How does a small protein grip a surface where greasy aromatic rings sit among charged side chains? It has to cover the rings without stranding a charge away from water. That is the problem posed by this mostly helical site on the TR mART core domain of mouse ecto-ADP-ribosyltransferase 3.

The target sequence: ALLRMVWDNAEIQWEARKAQLFLPRNFKDTYGIALTAYVNEAQEQTSFYHTFSSAVKMAGLSRRRYIYNFPFKAFHFYLVRALQLLRRPCEKSYKTVVYSTSPDISFTFGEQNQARLGNFTLAYSAKPETADNQRVLTIQTCFGVAVGKFLNKEDDSVVLIPLSEVFQVSRKGTSNDLVLQSINSTC

The starting design, a 93-residue minibinder: MDKFERMFAKDIIIYLIGKKSKEELKELAKKRKAEKKKGSKKQAKVVEKYIKDLNDEKLEKELSKLSDEDLNDLQVEVFEEFFDDEFFKEFEQ

Every structure and binding outcome here is a prediction, with no measured affinity behind it.

At the outset, the binder's first helix lies against target W7, A74, F77 and Y78, while its fifth and sixth helices cover the area around target R63, Y66 and H76. Each step applies its swaps to the running best, beginning with this design.

## Step 1: F8E and F87S

With F8E and F87S, predicted affinity decreases sharply. Binder F8 had rested against target W7, A74 and Y78, and binder F87 against target F77 and V80. The variant cannot be placed reliably on the target, so its contacts are unknown. Trading hydrophobic rings for a charge and a small hydroxyl probably leaves those patches poorly matched, though neither swap can be singled out. Both are dropped.

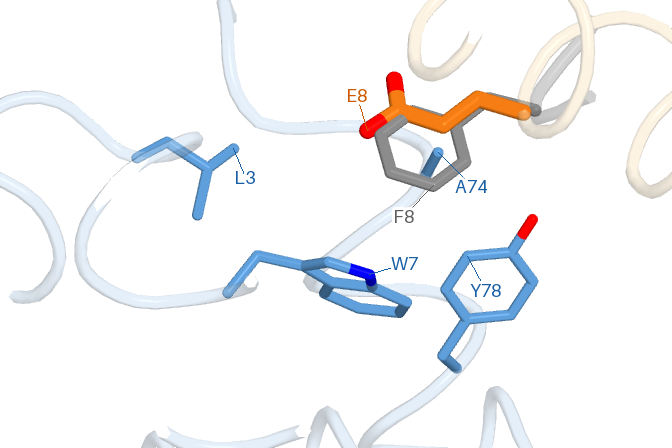
Binder swap F8E beside target L3, W7, A74 and Y78, with the old side chain in gray, the new one in orange and target residues in blue. Each close-up shows one of several predicted models, with close polar atoms joined by dashes; the text goes by what most predictions agree on, which may be fewer bonds.

## Step 2: I13L and E27K

Together, I13L and E27K are predicted to strengthen binding slightly. Neither position, in binder helices 1 and 2 respectively, keeps up contact with the target before or after. Binder F4 newly leans on target R4, but the contacts offer no clear explanation. Both swaps enter the running best.

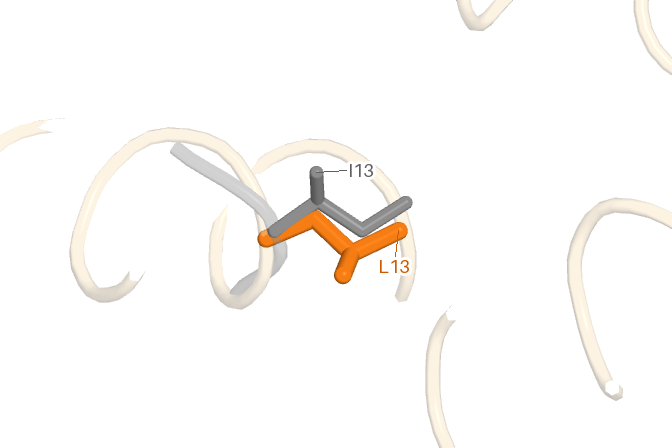
Binder swap I13L, with no target residue near enough to draw.

## Step 3: F83P and F91L

The pair F83P and F91L brings a large increase in predicted affinity. In a binder loop, F83 had lain against target R63 and Y66. Proline stays against R63 and adds a hydrogen bond to it through the backbone. Target R63 also gains a hydrogen bond from the backbone of binder F79 and a salt bridge with binder D85, so proline's rigidity may shape the loop around the arginine.

In helix 6, L91 keeps the old ring's contacts with target A59, Y66, F70 and H76, exchanging G60 for V56. Binder E86 also hydrogen-bonds to target Q84. The credit cannot be divided, and both swaps carry forward.

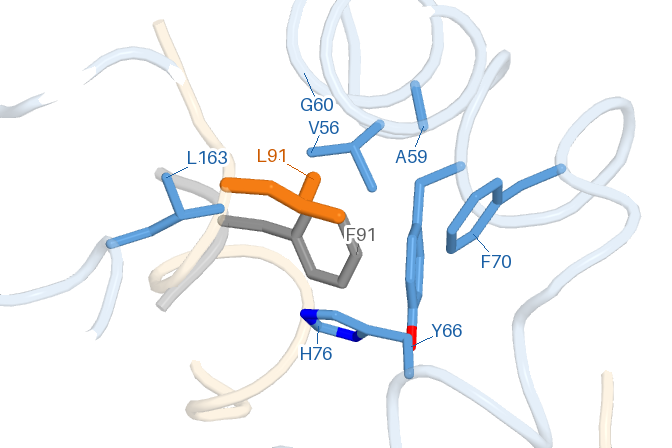
Binder swap F91L among target V56, A59, G60, Y66, F70 and H76.

## Step 4: M7K and Q93N

Making M7K and Q93N leaves predicted affinity about the same. Binder position 7 only grazes target T30 and Y78, whether methionine or lysine. At the binder's tip, N93 keeps the backbone hydrogen bond with target G60, loses the bond to K57 and reaches T108. One amide seems to serve about as well as the other here. Neither swap is kept.

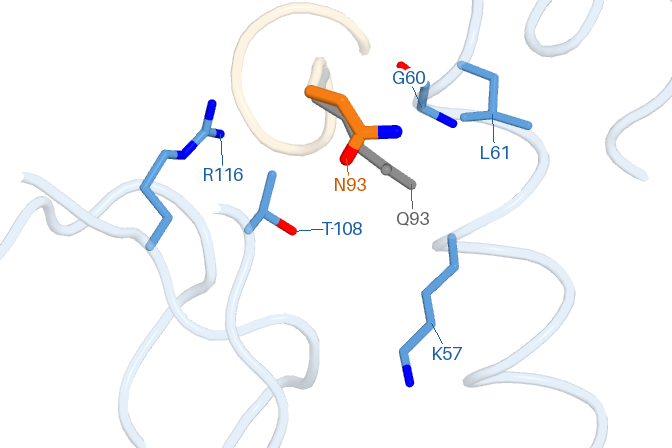
Binder swap Q93N near target K57, G60 and T108.

## Step 5: E80L and E92Q

Predicted binding hardly changes with E80L and E92Q. In binder helix 5, leucine gives up the glutamate's hydrogen bond to target Y68 for hydrophobic contact with I67, perhaps an even trade. Binder Q92 retains the hydrogen bond to target R116, which uses the binder's backbone and needs no particular side chain. The running best stands.

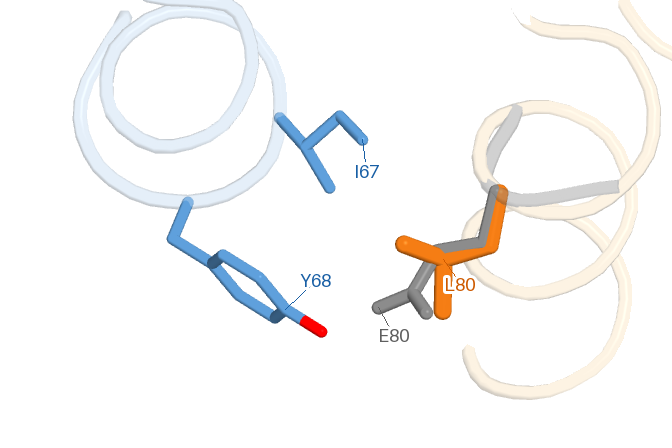
Binder swap E80L next to target I67 and Y68.

## Step 6: K27E, E77R and E92F

The combination of K27E, E77R and E92F has little effect on predicted affinity. Binder positions 27 and 77 make no lasting contact with the target in either form. In the binder's tail, F92 keeps the backbone bond to target R116 and spreads its ring over G60, S62, R63 and Y66. Losses elsewhere may offset that, including the hydrogen bonds from binder Y15 to target R81 and from binder E80 to target Y68. The swaps are set aside.

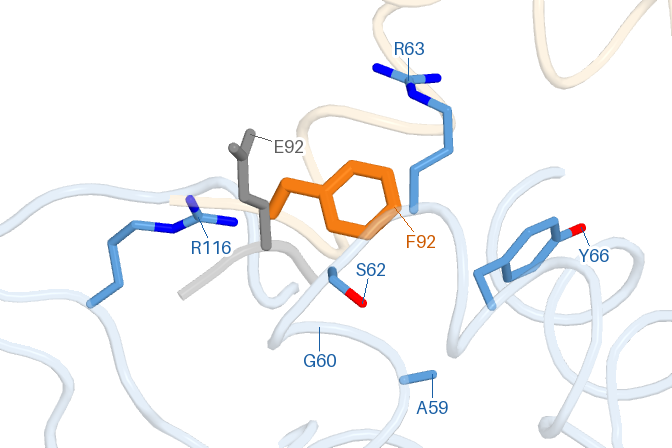
Binder swap E92F with target G60, S62, R63, Y66 and R116.

## Step 7: M7K, E77R and E92F

Combining M7K, E77R and E92F is predicted to weaken binding. Binder K7 still only brushes the target, and R77 stays clear. Binder F92 meets target S62, R63 and Y66, but the backbone bond to R116 is gone, as is the one from binder F79 to target R63. Those losses may matter, although each swap has already appeared in a neutral variant and none is clearly responsible. The running best is unchanged.

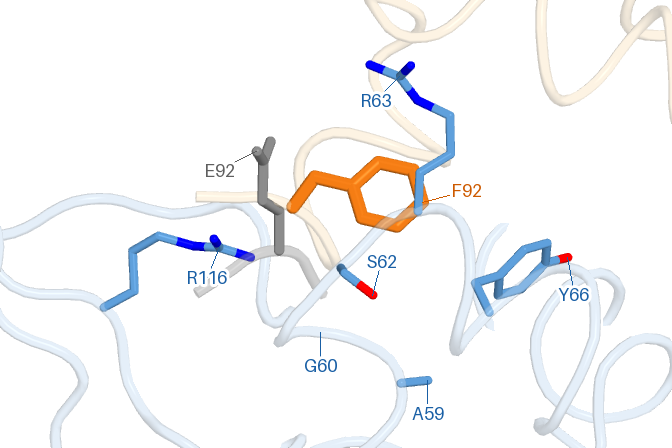
Binder swap E92F shown with target S62, R63, Y66 and R116.

## Step 8: F8G, E92F and Q93N

Predicted affinity increases with F8G, E92F and Q93N. Binder F92 settles against target G60 and Y66 while preserving the backbone bond to R116. Binder N93 gives up the glutamine's contacts with target K57 and G60 and just skims R116.

In helix 1, glycine removes the ring that lay on target A74 and Y78, and binder M7 now presses against Y78. Glycine usually destabilizes a helix, but here it may let its neighbors fit more closely. No swap is isolated, and all three join the running best.

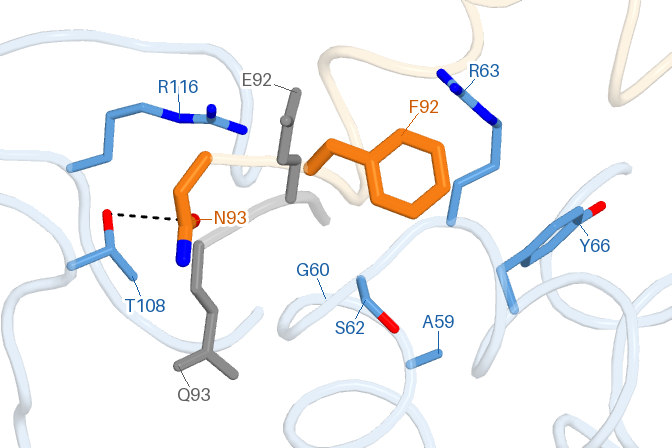
Binder swaps E92F and Q93N near target G60, Y66, T108 and R116.

## Step 9: D11R and K89E

The swaps D11R and K89E are predicted to weaken binding greatly. In binder helix 1, D11 had hydrogen-bonded to target Y78. Arginine still touches that ring, but loses the bond and brings a positive charge close to target K28. Binder F4 and M7 also lose their hold on target Y78.

In helix 6, E89 forms a salt bridge with target R116, where lysine had merely grazed S164. That looks favorable, making D11R the likelier cause. Both are discarded.

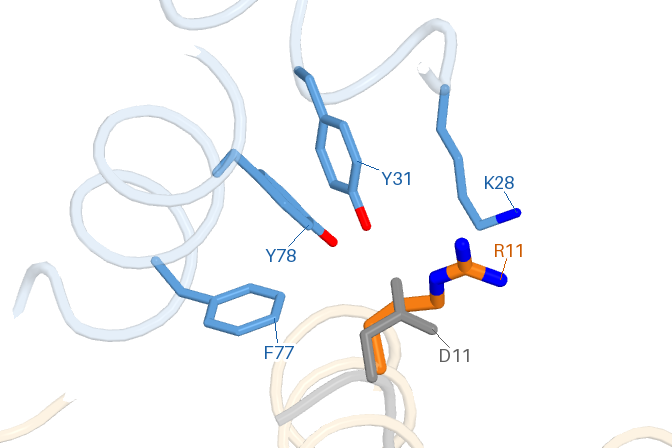
Binder swap D11R among target K28, Y31, F77 and Y78.

## Step 10: E5F and Y15I

After E5F and Y15I, both in binder helix 1, predicted affinity decreases steeply. Binder E5 had lightly touched target P71, and F5 finds no steady partner. Binder I15 still meets target F77 and R81, but the binder shifts on the target. A flat tyrosine may fit against a ring and an arginine better than branched isoleucine does, though F5 could also contribute. Neither swap survives.

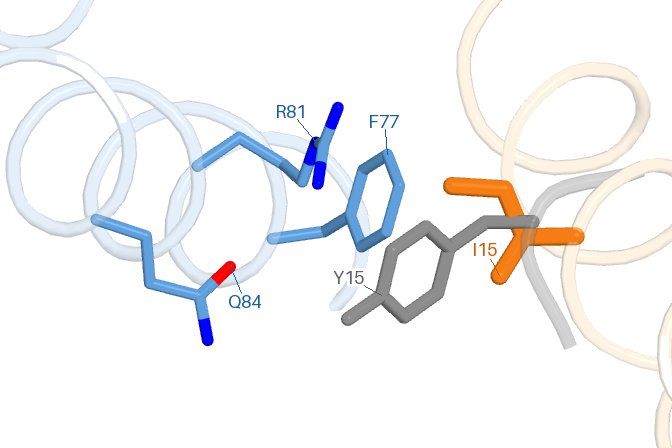
Binder swap Y15I beside target F77, R81 and Q84.

## Step 11: G8T and E90M

Pairing G8T with E90M produces a large decrease in predicted affinity. Binder T8 presses on target A74 and Y78, while binder F4 loses both and M7 loses Y78. In helix 6, M90 leaves target S164 for F77, V80 and Q84. Threonine's polar, branched side chain may crowd out its neighbors, but the methionine could share the blame. The running best keeps G8 and E90.

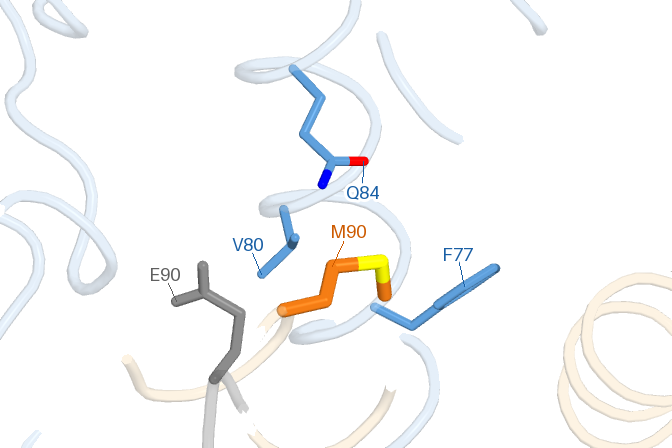
Binder swap E90M with target F77, V80 and Q84, the old binder overlaid on the new pose.

## Step 12: E90L and N93T

With E90L and N93T, predicted affinity holds roughly steady. Binder L90 loses the glutamate's contact with target S164 and only skims Q84. Binder T93 moves from the edge of target R116 onto Q84 and S164, so the tail may make up for what position 90 gives away. Neither swap is adopted.

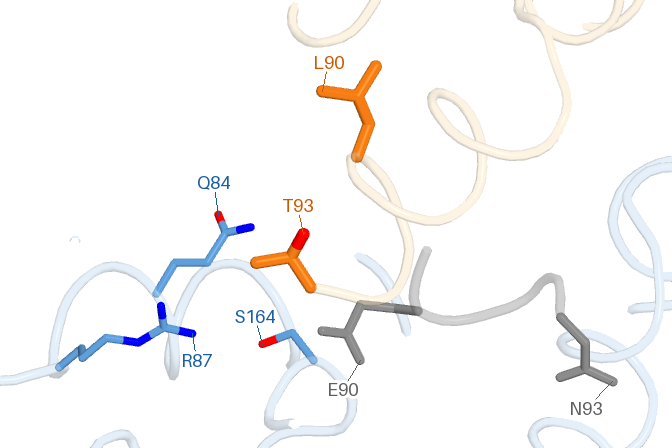
Binder swaps N93T and E90L near target Q84, R87 and S164, the old binder overlaid on the new pose.

## Step 13: V76E and K89E

Introducing V76E and K89E makes little difference to predicted binding. In binder helix 5, E76 lies against target I67 and Y68 as valine did, presumably through its carbon stem. Binder E89 has no stable contact this time. Its tolerance here adds to the suspicion that D11R drives the loss in step 9. The running best stays.

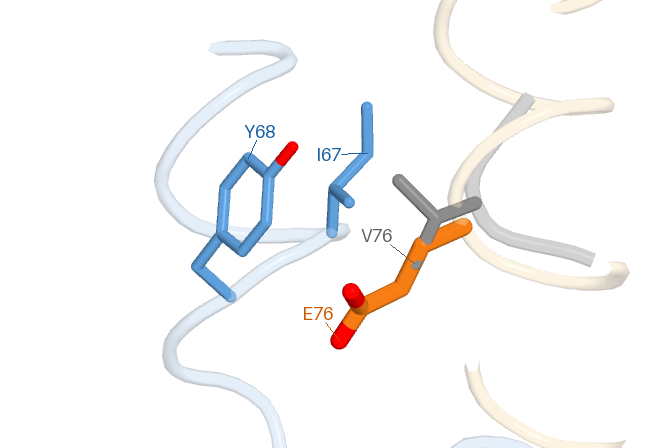
Binder swap V76E against target I67 and Y68.

## Step 14: I12M, F79M and F92E

Predicted affinity is about level after I12M, F79M and F92E, although the pose moves. Binder M12 keeps target F77 but loses K73, and binder M79 covers target Y66, I67 and K73 as the ring did. Binder E92 leaves target G60, Y66 and R116 for E111, where a backbone hydrogen bond comes with a pairing of like charges. Gains and losses may cancel, and nothing is carried forward.

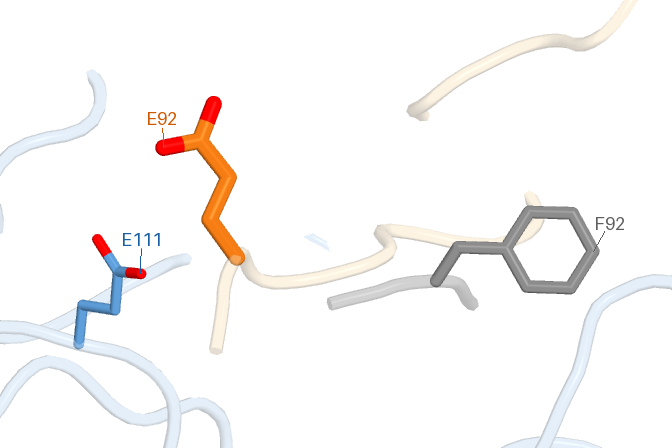
Binder swap F92E beside target E111, the old binder overlaid on the new pose.

## Step 15: F4W and F87V

Together, F4W and F87V are predicted to weaken binding. In binder helix 1, tryptophan keeps target L3, W7, A74 and Y78 and adds R4 and F75. In helix 6, V87 still touches target F77. The contacts alone do not explain the decline: valine may cover that ring less well, or tryptophan may be too bulky. Both swaps are dropped.

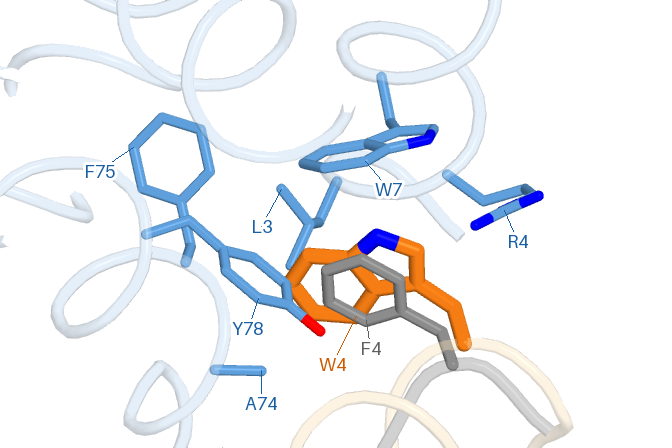
Binder swap F4W among target L3, R4, W7, A74, F75 and Y78.

## Step 16: M7F, I12M and F92A

With M7F, I12M and F92A, predicted binding is essentially unchanged. Binder F7 touches target Y78 more lightly than methionine did, while binder M12 preserves the contacts with target K73 and F77. Binder A92 trades target G60, Y66 and R116 for V56, K57 and G118, suggesting that the tail has several comparable resting places. These swaps are not kept.

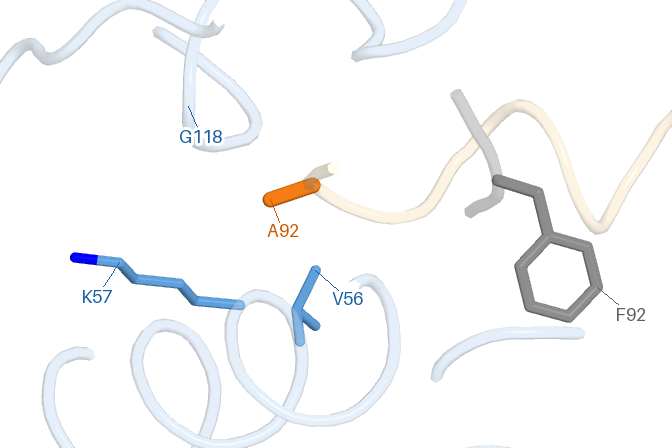
Binder swap F92A near target V56, K57 and G118, the old binder overlaid on the new pose.

## What this target wants

The best design overall comes from step 8. It carries F8G, I13L, E27K, F83P, F91L, E92F and Q93N, with a confidently modelled interface and far higher predicted affinity than the start.

Its sequence: MDKFERMGAKDILIYLIGKKSKEELKKLAKKRKAEKKKGSKKQAKVVEKYIKDLNDEKLEKELSKLSDEDLNDLQVEVFEEFPDDEFFKELFN

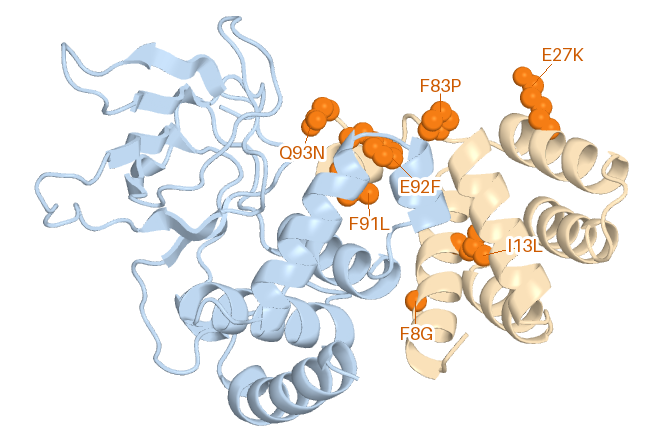
The whole final complex, with the target in pale blue, the binder in pale orange and side chains that differ from the start as orange spheres.

The predictions favor hydrophobic cover for the target's aromatic rings. In binder helix 1, that means F4 against target W7 and Y78, isoleucine or methionine at 12 against target F77, and Y15 against target F77 and R81. Binder D11 supplies a short, acidic hydrogen-bond partner for target Y78, and glycine at binder position 8 appears to leave useful room.

Across the site, they favor nonpolar side chains at binder positions 79, 88 and 91 around target Y66, with binder F87 on target F77. Proline at 83 together with leucine at 91 gives the largest predicted gain. Binder positions 76, 80, 92 and 93 are more forgiving.

The pairs to avoid are F8E with F87S, D11R with K89E, E5F with Y15I, and G8T with E90M. Less costly are F4W with F87V and the trio of M7K, E77R and E92F. Because the swaps come in groups, the individual lessons remain inferences: keep positive charge away from target K28, keep polar side chains out of binder position 8, and preserve the rings at binder positions 15 and 87.